# Shaping a minibinder against Ferp_0825

The target was the UPF0146 protein Ferp_0825 from Archaeoglobaceae, or possibly one domain of it.

Target sequence: MTKFKALGEYIANNYSGKIVEVGVGSYYEVAEYLKRRGFEVVTIDISPRREETIKDDVLNPRVEIYEGASLIYAIRPPYEIQESIIKLAEKIGCDAIIVPLKSEVVEGGKLTTYRGVSFYVFRR

Starting minibinder, 63 residues: MTLEEELKALIEELKNYADDPGEVEGKILRLEFARDTKDPKKRERYYKKVIKNLKAYIKKAKQ

Here is the predicted structure of the unmutated complex.
Amino acid sequence: MTKFKALGEYIANNYSGKIVEVGVGSYYEVAEYLKRRGFEVVTIDISPRREETIKDDVLNPRVEIYEGASLIYAIRPPYEIQESIIKLAEKIGCDAIIVPLKSEVVEGGKLTTYRGVSFYVFRR
Amino acid sequence: MTLEEELKALIEELKNYADDPGEVEGKILRLEFARDTKDPKKRERYYKKVIKNLKAYIKKAKQ
Repeated sequence: MTKFKALGEYIANNYSGKIVEVGVGSYYEVAEYLKRRGFEVVTIDISPRREETIKDDVLNPRVEIYEGASLIYAIRPPYEIQESIIKLAEKIGCDAIIVPLKSEVVEGGKLTTYRGVSFYVFRR
Repeated sequence: MTLEEELKALIEELKNYADDPGEVEGKILRLEFARDTKDPKKRERYYKKVIKNLKAYIKKAKQ
């Protein structure tokens, strides 16, 4: 399924350096795409499914994991996780991207549509 | 009826309107997130927010 391929392309075209995905779950296709494009990619989950994924709870984050990131993004995070990601990105001084469910609106972000995928961008 | 039971019923109803199985899966994850929240006040707030959002979405989809 290529549903979020456009997100990876958008990130690769607009960001550089360290990228962090929060709540990766079992869906690594975007992170793997970015790694193939040469990005330093860190994946985060409360219940990691791969050895390289760092266990962290963004409701009470270990901030050092995220330092130096140019972007923190999440695909379909729960609302409370969305708020925590936005606050964390503000603290780090980087952008945030939230891809919500179709039924959800993410307040305060700029709605962006790229090649059929819609997501909210929070700029620092 | 508990908030969890109400949310489960709404998720079941969502299957009739969702054009993407990821939407239903996403709401199941929100239910699980709320259920696993240990603070009862936060858990209740999380349930109520998801329920309110889903009711509004389904109401609009029926129009």

The site centered on two stretches of the target, R76 to E83 and P100 to E104, each mixing charged groups with nonpolar surface. The binder met them with a loop and its second and third helices. All structures and binding effects described here were computed predictions, not experimental findings.

## Helix 3 and the neighboring face of helix 2

The first variant, Y46→K, gave essentially no predicted change from the starting design. In binder helix 3, Y46 had rested against target E80. Lysine kept that contact and added a salt bridge, but binder K27 lost its links to target S103 and E104, so gains and losses may have canceled. The replacement was not kept.

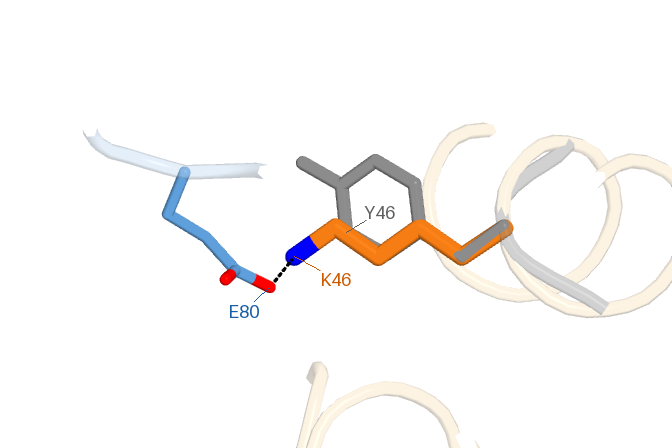
Y46→K beside target E80, with the old binder laid onto the new pose, the old side chain gray, the new one orange and the target blue. Throughout, dashed lines are the polar contacts of just the one model drawn; the description keeps to bonds found in a majority of the models.

In the variant R30→H + Y46→R, predicted binding was preserved. Arginine 46 paired with target E80. In helix 2, histidine retained the packing of R30 against target P78 and L101, but lost a hydrogen bond to the P77 backbone and traded the E104 salt bridge for a hydrogen bond. The starting design stayed in place.

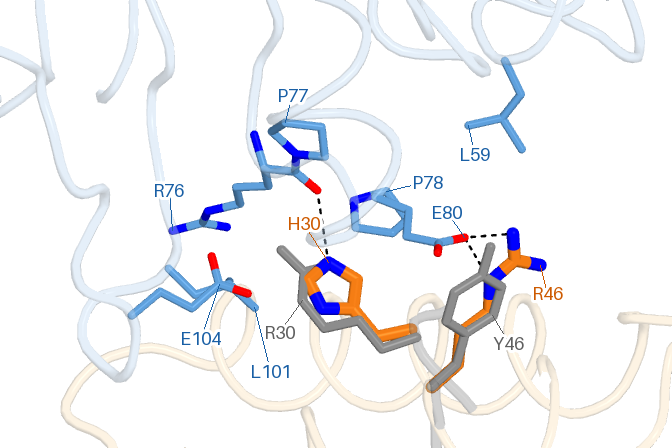
R30→H + Y46→R among target R76, P77, P78, E80, L101 and E104.

It seemed that N53→Y + Y57→F was unfavorable to modeled binding. Both helix 3 positions had bordered target S103, N53 only lightly. The variant could not be placed reliably on the target, so the contacts offered no explanation, and it was dropped.

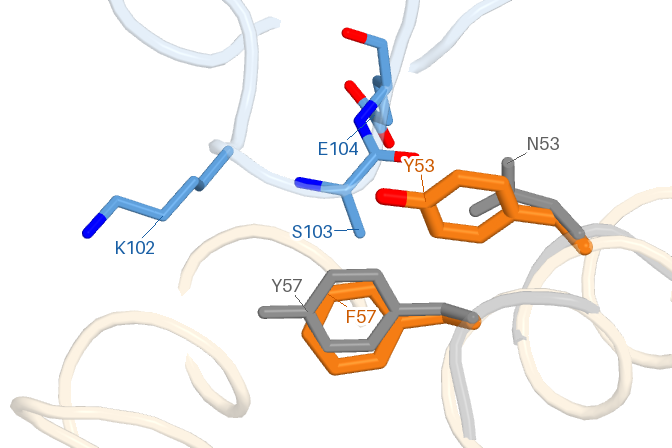
N53→Y + Y57→F laid onto the earlier pose, near target K102, S103 and E104.

Y46→Q brought no appreciable predicted change from the best design so far. Glutamine hydrogen-bonded to target E80 instead of lying against it, and binder V50 and N53 reached target Y79. Position 46 appeared tolerant of several polar side chains, and tyrosine was retained.

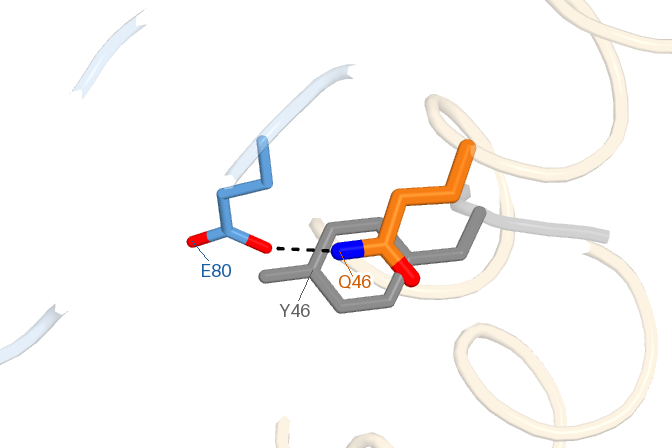
Y46→Q beside target E80.

With Y57→R, predicted binding was diminished. The tyrosine had lain against target S103, whereas the arginine variant had no dependable docking arrangement and was set aside. A flexible positive chain may suit this spot near target K102 poorly, although no new contacts were available to support that inference.

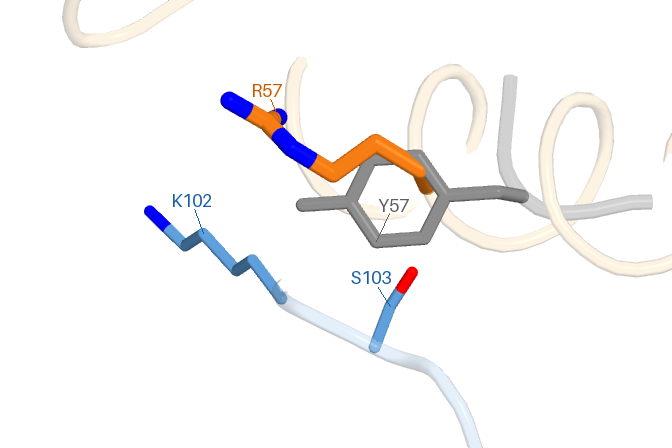
Y57→R near target K102 and S103.

The combination E23→Q + F33→M + N53→L appeared unfavorable in the prediction and was discarded. It removed the binder charge that paired with target R76 and the ring that covered target L59, P78, E80 and I81, and altered a light contact with S103. The new pose was uncertain, and no single replacement could be blamed.

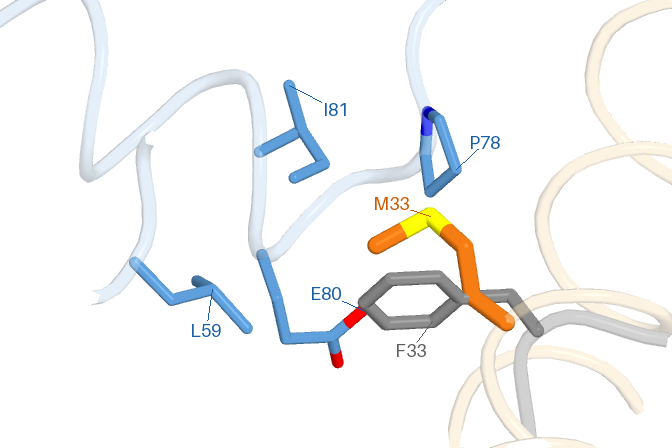
F33→M laid onto the earlier pose, among target L59, P78, E80 and I81.

## The surfaces around target L101, P78 and Y79

K27→V was a large predicted improvement on the best design so far. In binder helix 2, lysine had packed against target L101, hydrogen-bonded to S103 and formed a salt bridge with E104. Valine only grazed L101 and S103, but binder R45, N53 and Y57 gained contacts with target E83, E104 and K102, respectively. A compact nonpolar residue may have let helix 3 settle more favorably while avoiding the cost of stripping water from a charge. V27 was carried forward.

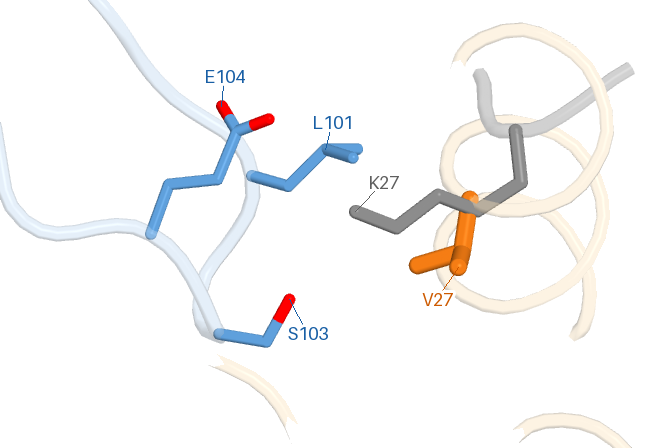
K27→V facing target L101, S103 and E104.

In the variant K49→F + L54→Q + Y57→M, modeled binding was reduced. In binder helix 3, positions 49 and 57 kept their target partners, Y79 and K102/S103, while Q54 added a hydrogen bond to S103. Binder R45 and N53, however, lost their newly acquired contacts, which may have outweighed the additions. None of the three was kept.

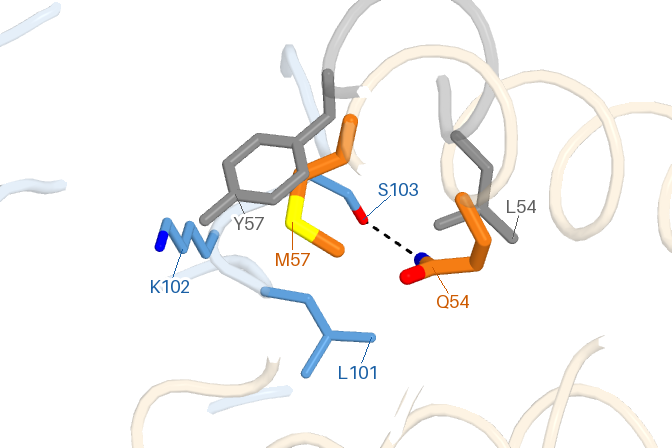
L54→Q + Y57→M near target L101, K102 and S103.

It seemed that A34→I + V50→M, placed in the best design so far, favored predicted binding. Neither original residue had touched the target consistently. Both larger side chains reached target Y79, one from helix 2 and one from helix 3, plausibly burying more of its aromatic ring. The pair was adopted, with the credit undivided.

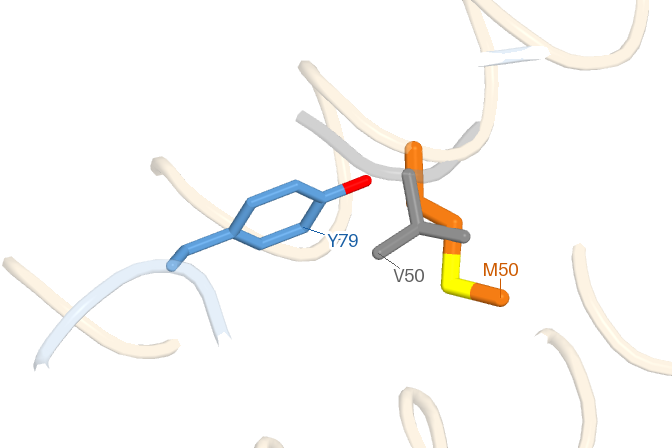
V50→M beside target Y79.

F33→H + D36→N gave a computed improvement on the best design so far. In binder helix 2, histidine lay against target P78 as phenylalanine had, and position 36 made no stable contact before or after. The contacts did not explain the gain, although removing a negative charge might have eased repulsion from target E80 and E83. Both replacements were retained.

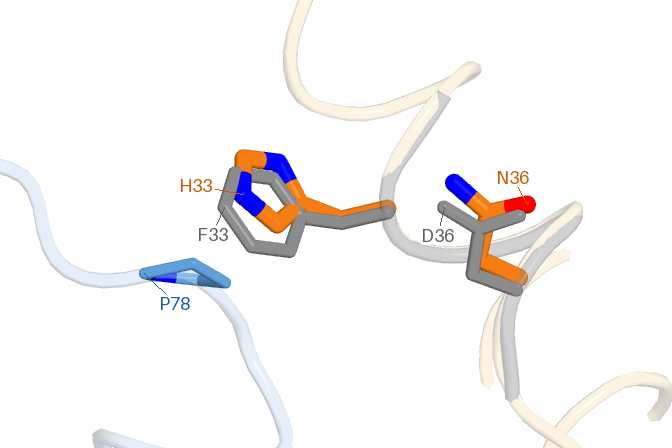
F33→H + D36→N with target P78.

## Binder position 53 and its surroundings

With A9→E + N53→F, predicted binding was greatly diminished. Position 9, in binder helix 1, had no lasting target contact in either form. N53 had packed only against target E104, whereas phenylalanine spanned L101, S103 and E104. Meanwhile, binder D20 lost its salt bridge to target K3, and binder E23 lost contacts with L101 and the S103 backbone. The variant was rejected.

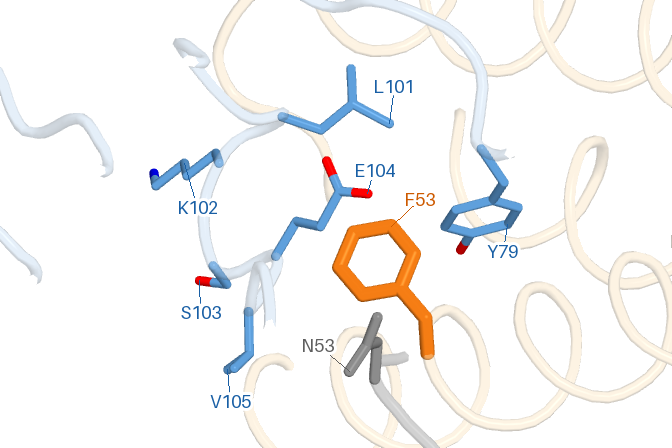
N53→F beside target Y79 and L101 to V105.

N16→L + N53→F appeared strongly unfavorable to modeled binding and was not kept. Position 16, also in helix 1, made no persistent contact with the target. The ring found the same three partners, while binder E23 lost both hydrogen bonds to target S103 and binder Y57 lost its packing there.

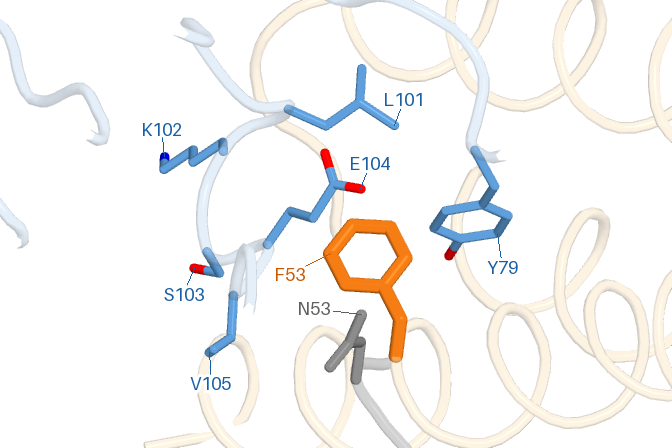
N53→F with target L101, S103, E104 and their neighbors.

N53→F alone was a large predicted regression from the best design so far and was set aside. Despite the ring's wider reach, binder E23 again lost its hydrogen bonds to target S103, and binder D20 its bridge to target K3. In this background, phenylalanine was sufficient for the predicted loss, perhaps because its bulk disturbed the polar network.

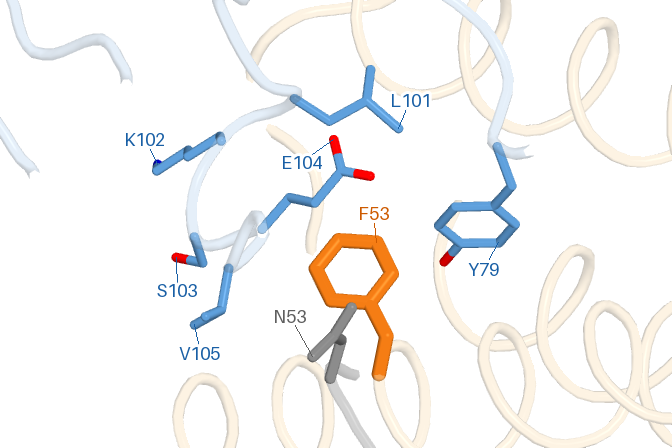
N53→F near target L101, K102, S103 and E104.

In the variant L14→Y + N16→L + N53→F, predicted binding was enhanced, and all three replacements were carried forward. F53 covered the same target residues, and binder E23 still lost its bonds to target S103. This time, however, E23 gained a salt bridge to target K3 and packing against R76, while binder E25 hydrogen-bonded to target Y27.

Only L14→Y separated this variant from N16→L + N53→F, yet position 14, in helix 1, never engaged the target steadily. Tyrosine presumably acted indirectly, perhaps shifting the binder's helices so that the ring could be accommodated. Its effect alone was not tested.

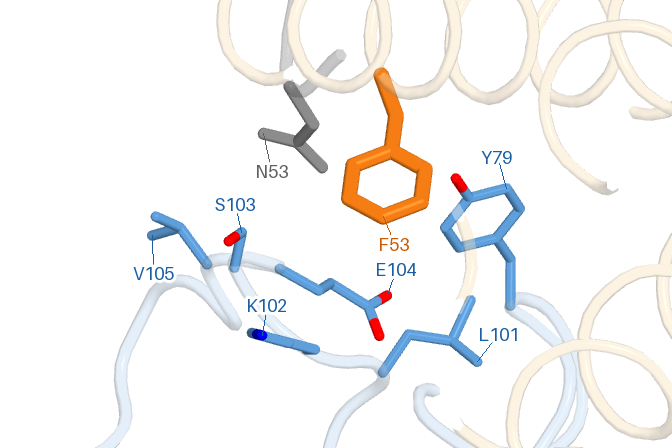
N53→F alongside target Y79 and the L101 to V105 segment.

It seemed that R45→K + M50→L was inconsequential for predicted binding. In binder helix 3, lysine skimmed target E83 as arginine had, and leucine took over from methionine against target Y79. Small contact changes elsewhere ran in both directions, and these conservative replacements were not adopted.

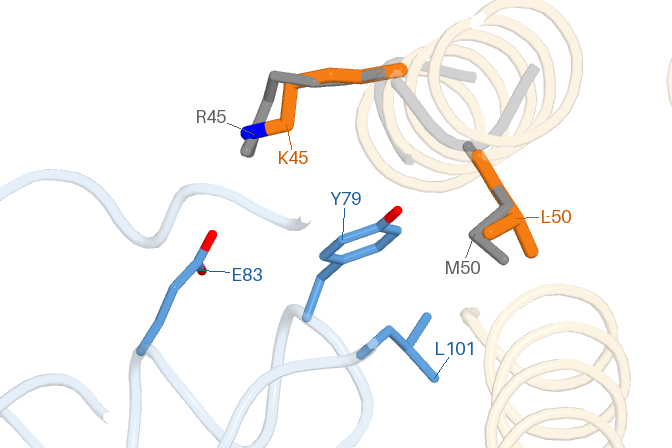
R45→K + M50→L near target Y79, E83 and L101.

G22→A + L29→A + F53→V was a large computed regression from the best design so far and was discarded. In binder helix 2, position 22 still only brushed target R76, but A29 no longer reached target P78. V53 lost the ring's contact with target L101, and the binder's D20 salt bridge to target R76 and E25 hydrogen bond to target Y27 disappeared. Reduced nonpolar coverage probably contributed, although the three effects were not separated.

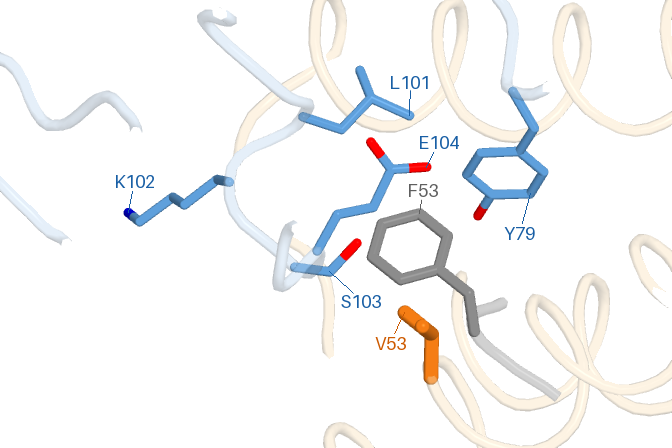
F53→V near target Y79 and L101 to E104.

## The assembled interface

The best design overall carried L14→Y + N16→L + K27→V + F33→H + A34→I + D36→N + V50→M + N53→F. It was predicted to bind far better than the start, with a confidently modeled interface.

Final sequence: MTLEEELKALIEEYKLYADDPGEVEGVILRLEHIRNTKDPKKRERYYKKMIKFLKAYIKKAKQ

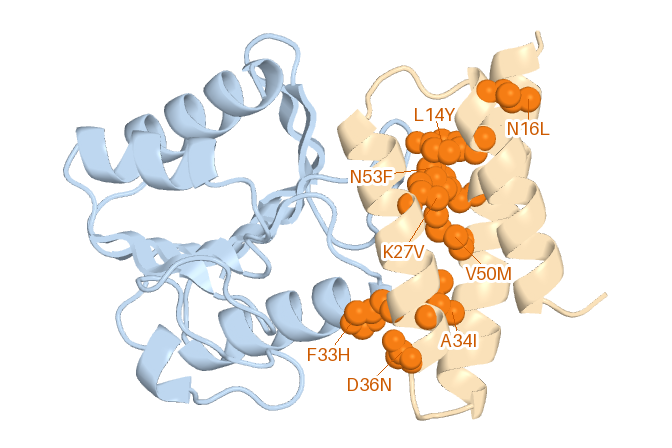
The final complex, with the target pale blue, the binder pale orange and side chains that differ from the start as orange spheres.

The predictions favored a binder with nonpolar packing flanked by complementary charges. Acidic binder residues D19, D20 and E23 met the target's basic K102, R76 and K3, while binder R30 linked the target's P77 backbone and E104. Target L101 suited a small nonpolar residue at binder position 27, P78 was covered by binder L29 and H33, and Y79 favored larger hydrophobic side chains at 34 and 50, introduced together. Binder position 46 tolerated several polar residues beside target E80.

The predictions argued against lysine at binder position 27 and, less conclusively, against shrinking 29 and 53 together. Every variant that replaced binder Y57 fared worse, although only arginine was tested alone. Phenylalanine at 53 was favored only in the company of Y14, so bulk facing the target's L101 to E104 loop was best judged together with the rest of the binder.